# Fitting a minibinder to an S4 domain protein

The surface our binder covers is made of a helix, neighbouring strands and loops, with methionines and aromatic rings lying among charged side chains. It belongs to an RNA-binding S4 domain-containing protein from Thermotogales.

Target sequence: MRIDKFLKLSGLIKRRKVSQEMIKAKMVKRNGITLKAGSRISEGDVLEIEFYNKRLKIRVKNLDPKKPEYEVLEETRVWSDSP

Starting minibinder, 94 residues: HEEEEEEEEEELRGYYKLLKEALEAEDFVEAINILRLMGKSEKQIKVILHGMLGIPKKSVNRFLKKARKRFESPKDRERIKKLAEEYNKRLAAQ

Binder helix 3 lies across the target's Met22, Met27, Phe51 and Tyr52, while helix 1 reaches the target's Val78 and Trp79. Every structure and outcome here is computed, and none is measured in an assay. All edits are to the binder, and each variant is compared with the baseline, the best design so far.

## Leu19Tyr, Lys40Asn, Leu53Ile

Leu19 touches target Trp79, Lys40 pairs with target Glu50, and Leu53 rests on target Tyr52. What happens when all three change?

Prediction: The modelled interaction gets much weaker, and no reliable pose emerges. Asparagine cannot keep a salt bridge, which may contribute, but no edit is isolated.

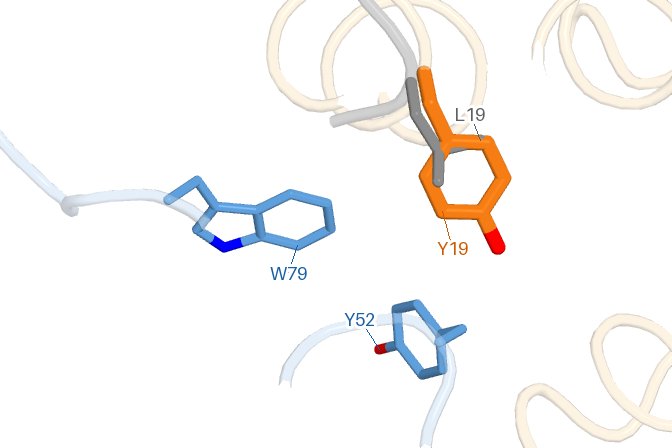
Leu19Tyr overlaid on the baseline pose, with the old side chain gray, the new one orange, and target Tyr52 and Trp79 blue. Only one of the repeated predictions is pictured each time, with dashes for its possible hydrogen bonds; the discussion ignores those that don't recur across predictions.

## His50Tyr, Gly51Pro

In helix 3, His50 has no lasting target contact and Gly51 only grazes target Val18. How do tyrosine and proline fare here?

Prediction: The pair is predicted to impair binding. Pro51 meets target Val18 and gains a backbone hydrogen bond with target Arg15, but binder Met52 loses target Tyr52. Proline may distort this part of the helix.

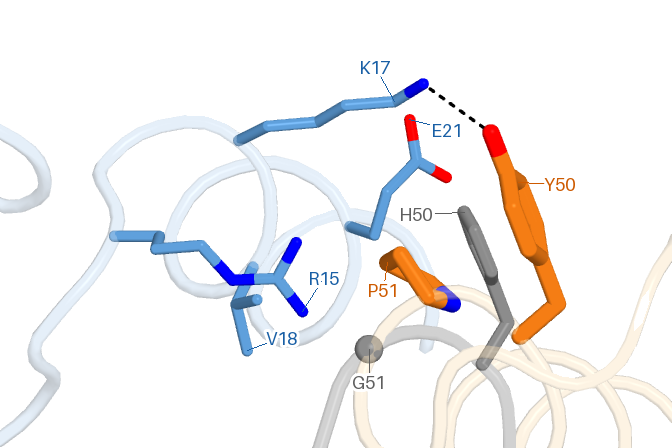
Gly51Pro and His50Tyr beside target Arg15, Lys17, Val18 and Glu21.

## Lys20Leu, Lys40Arg

Lys20 lies against target Trp79 and forms a salt bridge with target Asp81, as Lys40 does with target Glu50. What follows from replacing both lysines?

Prediction: The modelled interaction weakens. Arg40 keeps its bridge, while Leu20 keeps only Trp79. The pose shifts, bringing binder Tyr16 onto target Asn53 and taking binder Leu19 off Trp79, which may account for the cost.

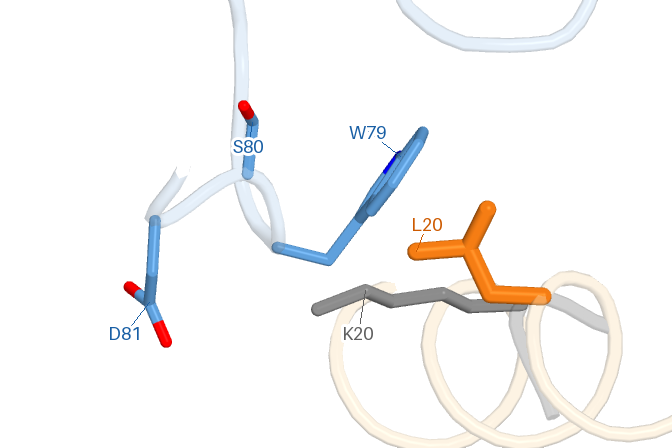
Lys20Leu with target Trp79, Ser80 and Asp81.

## Lys20Arg, Ile48Pro, Leu53Ile

Lys20 contacts target Trp79 and Asp81. In helix 3, Ile48 covers target Met27 and shares target Tyr52 with Leu53. What do you expect from these replacements?

Prediction: They are predicted to impair binding severely, leaving the binder's placement uncertain. Proline is a plausible culprit, since it lacks the backbone hydrogen that a helix relies on.

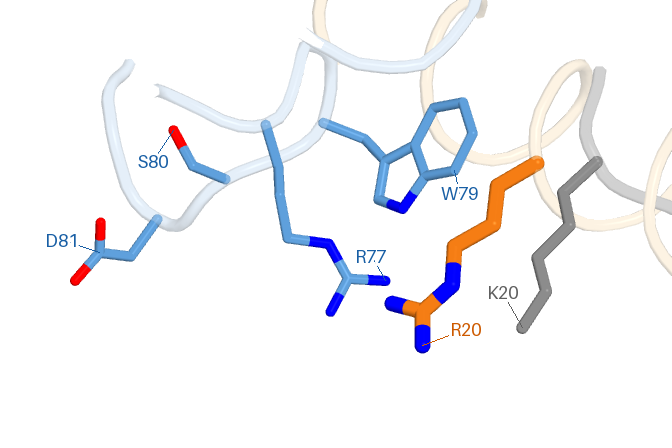
Lys20Arg near target Arg77, Trp79, Ser80 and Asp81.

## Tyr16Asn, Leu19Ile, Lys20Gln

All three original residues meet target Trp79 from helix 1, and Tyr16 also reaches target Val78. What if this face is rebuilt?

Prediction: A far weaker modelled interaction results, without a dependable pose. Trading a broad ring for a small amide probably removes nonpolar cover, though the other edits may share the blame.

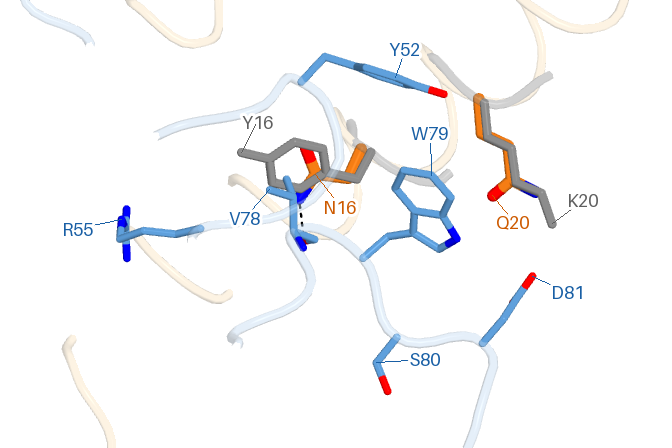
Tyr16Asn and Lys20Gln with target residues including Val78, Trp79 and Asp81.

## Gln44Asp, Ile48Leu

Gln44 hydrogen-bonds to the backbone of target Ala25 and touches target Met27, while Ile48 spans target Met27 and Tyr52. How does helix 3 take these substitutions?

Prediction: The modelled interaction becomes much weaker, and the binder cannot be placed with confidence. Aspartate is shorter and lacks glutamine's side-chain hydrogen bond donor, and leucine's different branching may also spoil the fit.

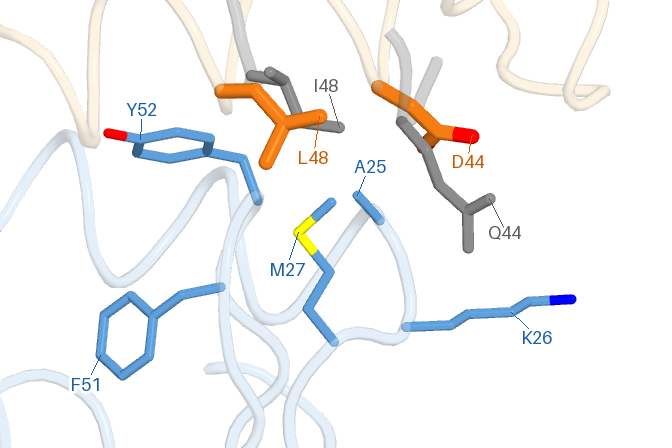
Ile48Leu and Gln44Asp with target Ala25, Lys26, Met27, Phe51 and Tyr52.

## Arg13Lys, Lys43Leu, Lys66Glu

Arg13 and Lys66 have no steady target partner. Lys43, in helix 3, leans on target Lys24 and Ala25 and hydrogen-bonds to the backbone of that Lys24. Which way does this variant go?

Prediction: The modelled interaction gets stronger, and all three edits enter the baseline. Leu43 loses the hydrogen bond but keeps both neighbours. Removing a positive charge beside target Lys24 may help, although the other edits could contribute.

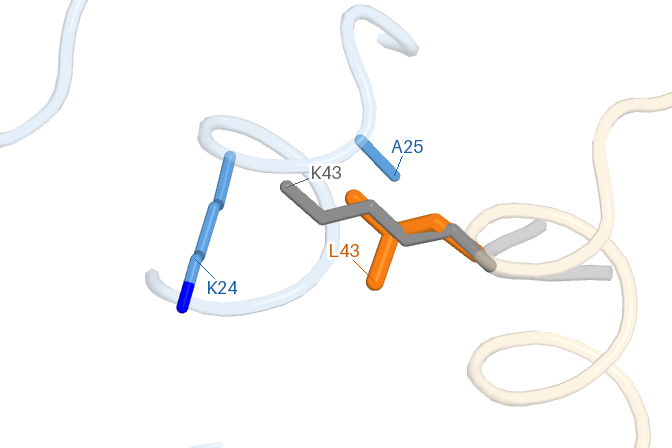
Lys43Leu beside target Lys24 and Ala25.

## Tyr16Phe, Leu23Met, Ile48Phe

Tyr16 touches target Val78 and Trp79, Leu23 touches target Tyr52, and Ile48 sits on target Met27 and Tyr52. What do three nonpolar replacements bring?

Prediction: They are predicted to impair binding greatly. Phe48 adds target Phe51, but binder Met52 loses target Met27. Phe16 keeps only Val78, and Met23 leaves Tyr52 to skim Trp79. The ring at 48 may be crowding its neighbours.

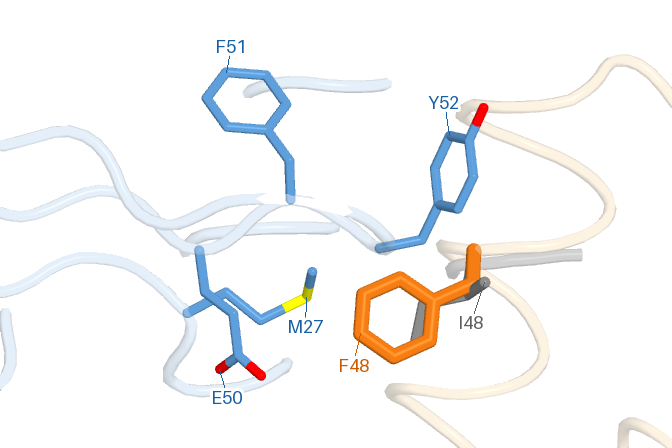
Ile48Phe among target Met27, Glu50, Phe51 and Tyr52.

## Leu19Ile, Leu23Lys, Met52Phe

Leu19 meets target Trp79, Leu23 meets target Tyr52, and Met52 nestles among target Met22, Met27, Phe51 and Tyr52. How does the interface respond to these edits?

Prediction: The modelled interaction weakens sharply, with no trustworthy pose. A rigid ring may not fit where flexible methionine does, and lysine brings charge to a nonpolar contact.

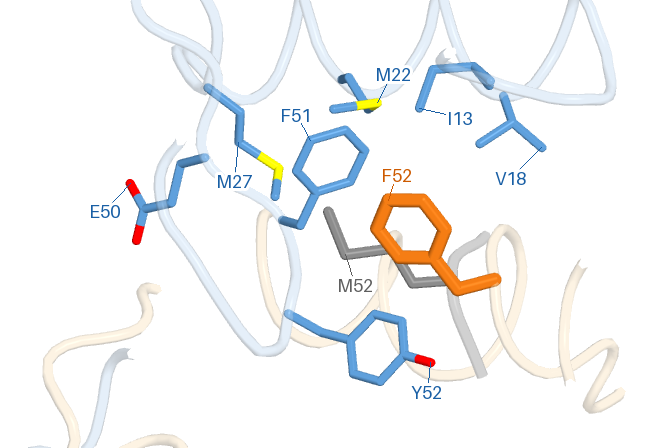
Met52Phe with target residues including Met22, Met27, Phe51 and Tyr52.

## Ala25Lys, Phe28Tyr, Leu43Glu

The binder's Ala25 and Phe28 make no regular target contact, whereas Leu43 rests on the target's Lys24 and Ala25. What comes of a variant that puts an acid beside that lysine?

Prediction: It is predicted to impair binding. Glu43 hardly reaches either target residue, and Lys25 and Tyr28 gain no partner. Position 43 seems to benefit more from nonpolar packing than from an opposite charge.

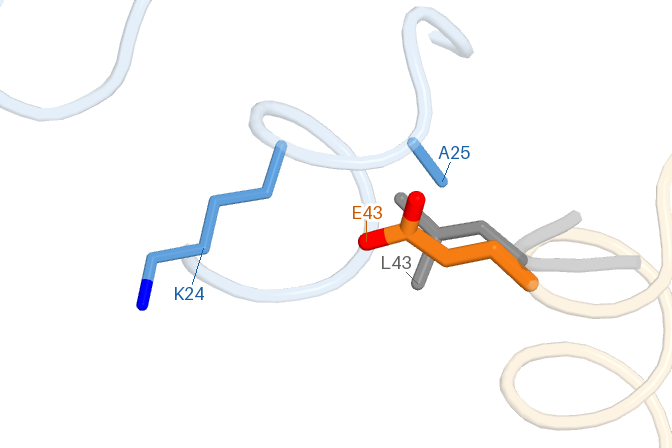
Leu43Glu beside target Lys24 and Ala25.

## Tyr16Leu, Leu43Trp

Tyr16 covers target Val78 and Trp79, and Leu43 covers target Lys24 and Ala25. What if one site loses a ring and the other gains one?

Prediction: The modelled interaction gets far weaker. Trp43 retains both partners, but binder Gln44 loses its packing against target Ala25, and Leu16 merely brushes target Tyr52, Arg77 and Trp79. Too little reach at 16 and too much bulk at 43 are both plausible.

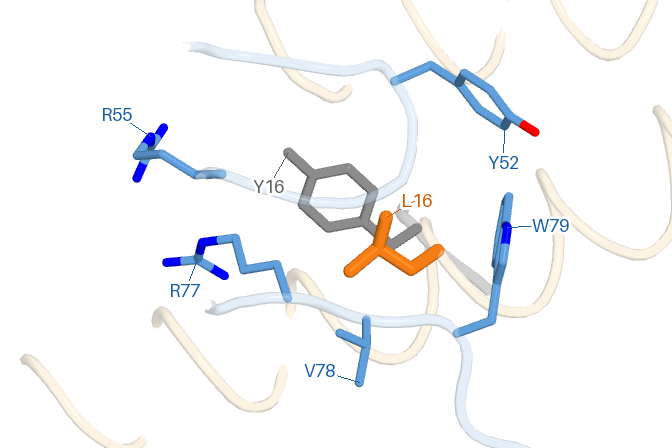
Tyr16Leu near target Tyr52, Arg55, Arg77, Val78 and Trp79.

## Lys17Gln, Leu19Tyr

In helix 1, Lys17 has no stable target contact and Leu19 lies against target Trp79. How does tyrosine at 19 do in this company?

Prediction: The pair is predicted to improve binding, and both edits are carried forward. Tyr19 keeps Trp79 and hydrogen-bonds to the backbone of target Tyr52, although binder Tyr16 loses Trp79. The new bond is the likely gain, suggesting that the first variant suffers from its edits at 40 or 53.

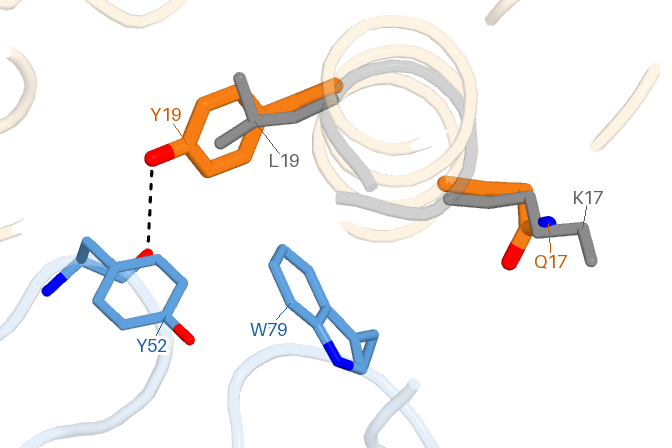
Leu19Tyr and Lys17Gln with target Tyr52 and Trp79.

## Glu9Gln, Lys40Ile, Ile48Gln

Glu9 has no consistent partner in this baseline, Lys40 pairs with target Glu50, and Ile48 contacts target Met27 and Tyr52. What is the effect of changing their polarity?

Prediction: The modelled interaction is much weaker, and no convincing pose remains. Ile40 cannot form a salt bridge and Gln48 brings an amide to a greasy patch, so either could be responsible.

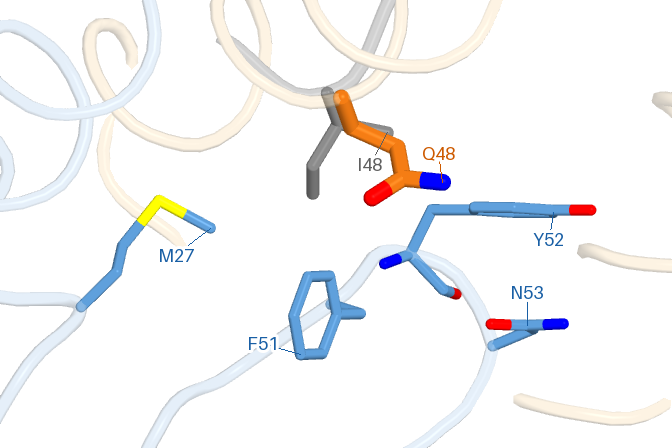
Ile48Gln overlaid on the baseline pose, with target Met27, Phe51, Tyr52 and Asn53.

## Glu24Lys, His50Tyr, Leu53Ala

Of these three binder residues, only Leu53 steadily touches the target, at Tyr52. Where would you place this variant?

Prediction: It is predicted to impair binding heavily, and its pose is unresolved. Alanine is probably too short to cover Tyr52, though His50Tyr, now present in two weaker variants, cannot be cleared.

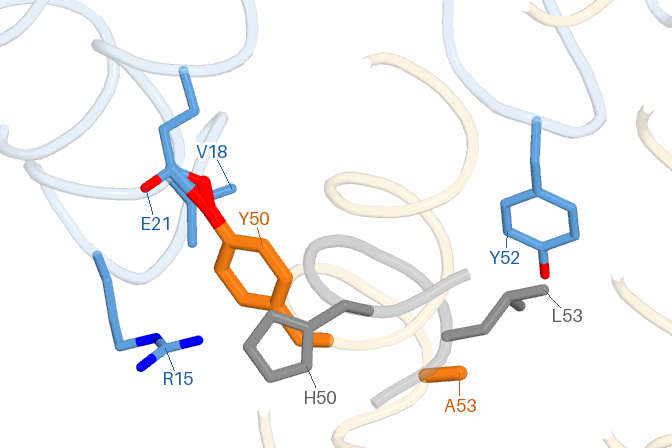
His50Tyr and Leu53Ala with target Arg15, Val18, Glu21 and Tyr52.

## Lys20Gly, Glu85Asp, Tyr87Glu

Lys20 now touches only target Trp79, while Glu85 and Tyr87, in helix 5, lack steady target contacts. What happens with these edits, one of which removes a side chain?

Prediction: The modelled interaction strengthens, making this variant the baseline. Gly20 scarcely meets Trp79, but binder Tyr19 now packs against target Tyr52. The freed space may let helix 1 settle, although the helix 5 edits could also matter.

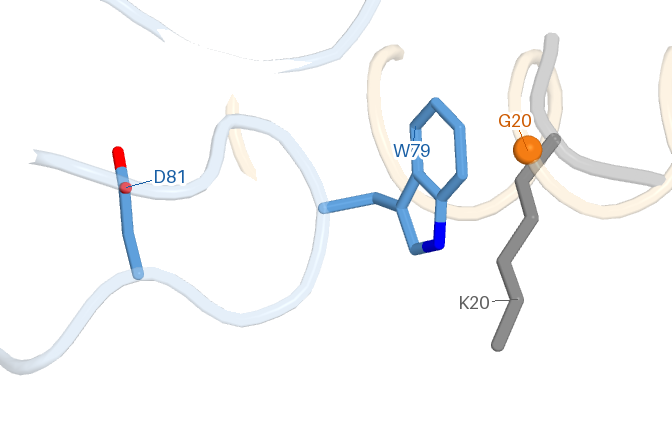
Lys20Gly near target Trp79 and Asp81.

## Ile55Leu, Asp76Glu, Glu78Arg

Ile55 sits in a binder loop and Asp76 and Glu78 in helix 5, all without lasting target contact. What does editing them do?

Prediction: The modelled interaction is essentially unchanged, so the baseline stays. None of the new side chains engages the target, which probably explains the indifference.

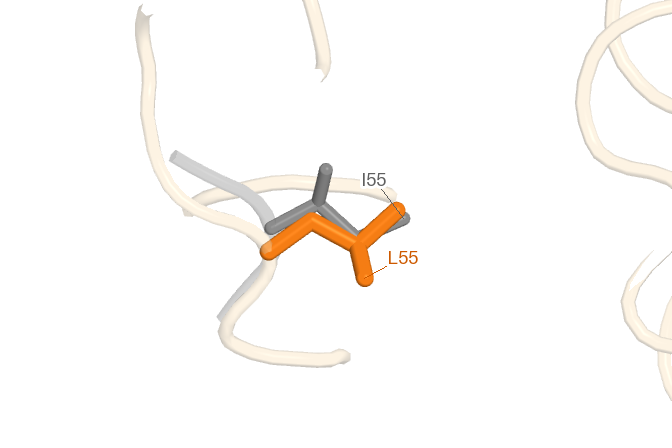
Ile55Leu, with no target residue near enough to draw.

## Gln17His, Val47Leu, Met52Asp

Gln17 skims target Trp79 and Ser80. Val47 touches target Glu21, Met22 and Met27, and Met52 contacts both those methionines plus target Phe51 and Tyr52. What do you anticipate?

Prediction: The edits are predicted to impair binding severely, with no credible pose. Burying aspartate's charge among nonpolar groups is the likeliest cost, though it is not tested alone.

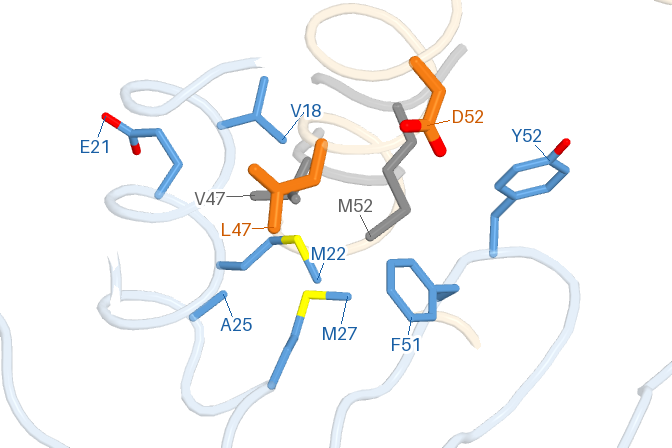
Val47Leu and Met52Asp with target residues including Met22, Met27, Phe51 and Tyr52.

## Leu49Phe, Ile55Leu, Ser59Asp

Leu49 in helix 3, Ile55 in the following loop and Ser59 in helix 4 have no regular target partners. How do their replacements perform?

Prediction: Modelled binding stays about level, and the edits are not kept. The new residues remain off the interface, and binder Tyr19 loses its packing on target Tyr52 without evident cost.

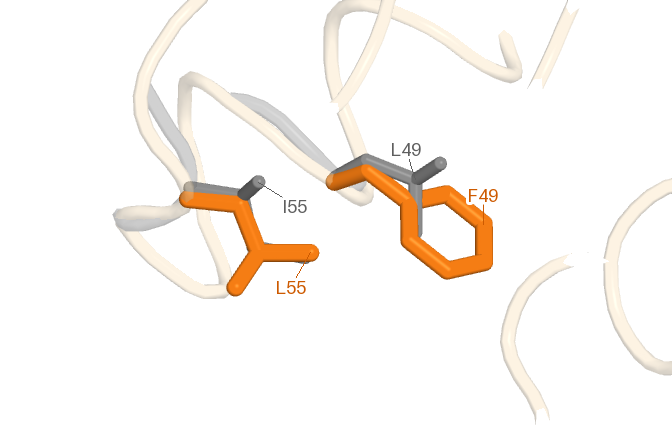
Leu49Phe and Ile55Leu, with no target residue within drawing range.

## Glu9Leu, Val47Phe

Glu9, in helix 1, now forms a salt bridge with target Arg55, and Val47 sits against target Glu21, Met22 and Met27. What does more nonpolar surface bring?

Prediction: The modelled interaction gets weaker. Leu9 only grazes Arg55. Phe47 adds target Val18 and Ala25, but binder Tyr19, Leu43 and Gln44 lose packing on target Tyr52, Lys24 and Met27, respectively. The ring may prop the surfaces apart, and the missing bridge may add to the loss.

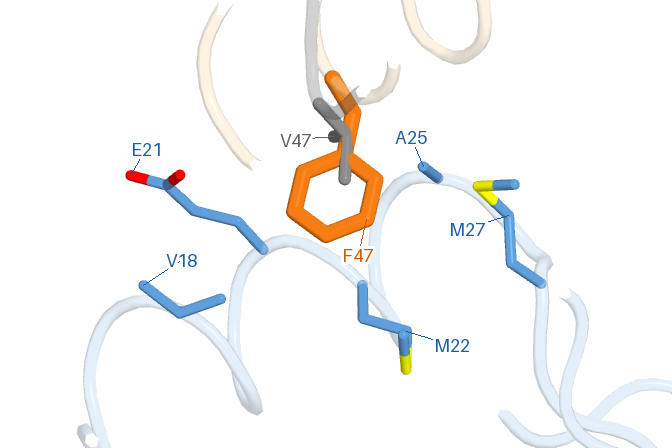
Val47Phe among target Val18, Glu21, Met22, Ala25 and Met27.

## What does this target want from a binder?

The best design combines Arg13Lys, Lys17Gln, Leu19Tyr, Lys20Gly, Lys43Leu, Lys66Glu, Glu85Asp and Tyr87Glu. Its modelled interaction is much stronger than the starting design's, and its interface is predicted with confidence.

Final sequence: HEEEEEEEEEELKGYYQLYGEALEAEDFVEAINILRLMGKSELQIKVILHGMLGIPKKSVNRFLKEARKRFESPKDRERIKKLADEENKRLAAQ

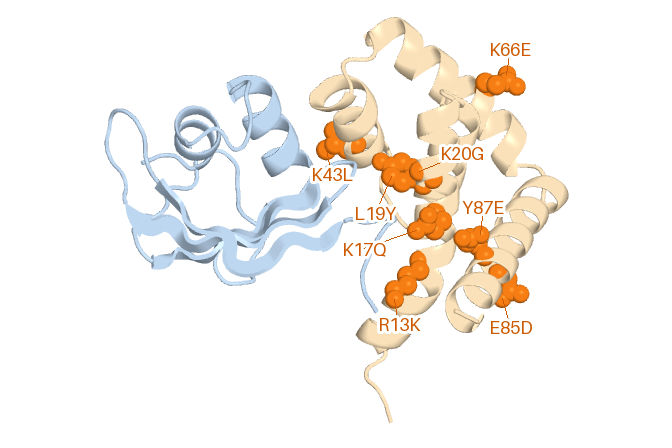
The final complex, with the target pale blue, the binder pale orange and side chains that differ from the start as orange spheres.

The predictions favor a core of aliphatic side chains on helix 3: Val47, Ile48, Met52 and Leu53, fitted to the target's Met22, Met27, Phe51 and Tyr52. At its edge they favor nonpolar Leu43 against target Lys24 and Ala25, and a hydrogen bond donor, Gln44, for the backbone of that alanine.

On helix 1, they favor aromatic Tyr16 on target Val78, and Tyr19 and Leu23 on target Tyr52 and Trp79, with Tyr19 also bonding to the target's backbone. Binder position 20 can do without a side chain. Salt bridges from Glu9 to target Arg55 and from Lys40 to target Glu50 complete the interface.

They disfavor proline in helix 3, and charged, polar, undersized or bulky aromatic replacements in its core, even when a ring adds contacts. Because the edits always come in groups, each preference for a single position remains an inference.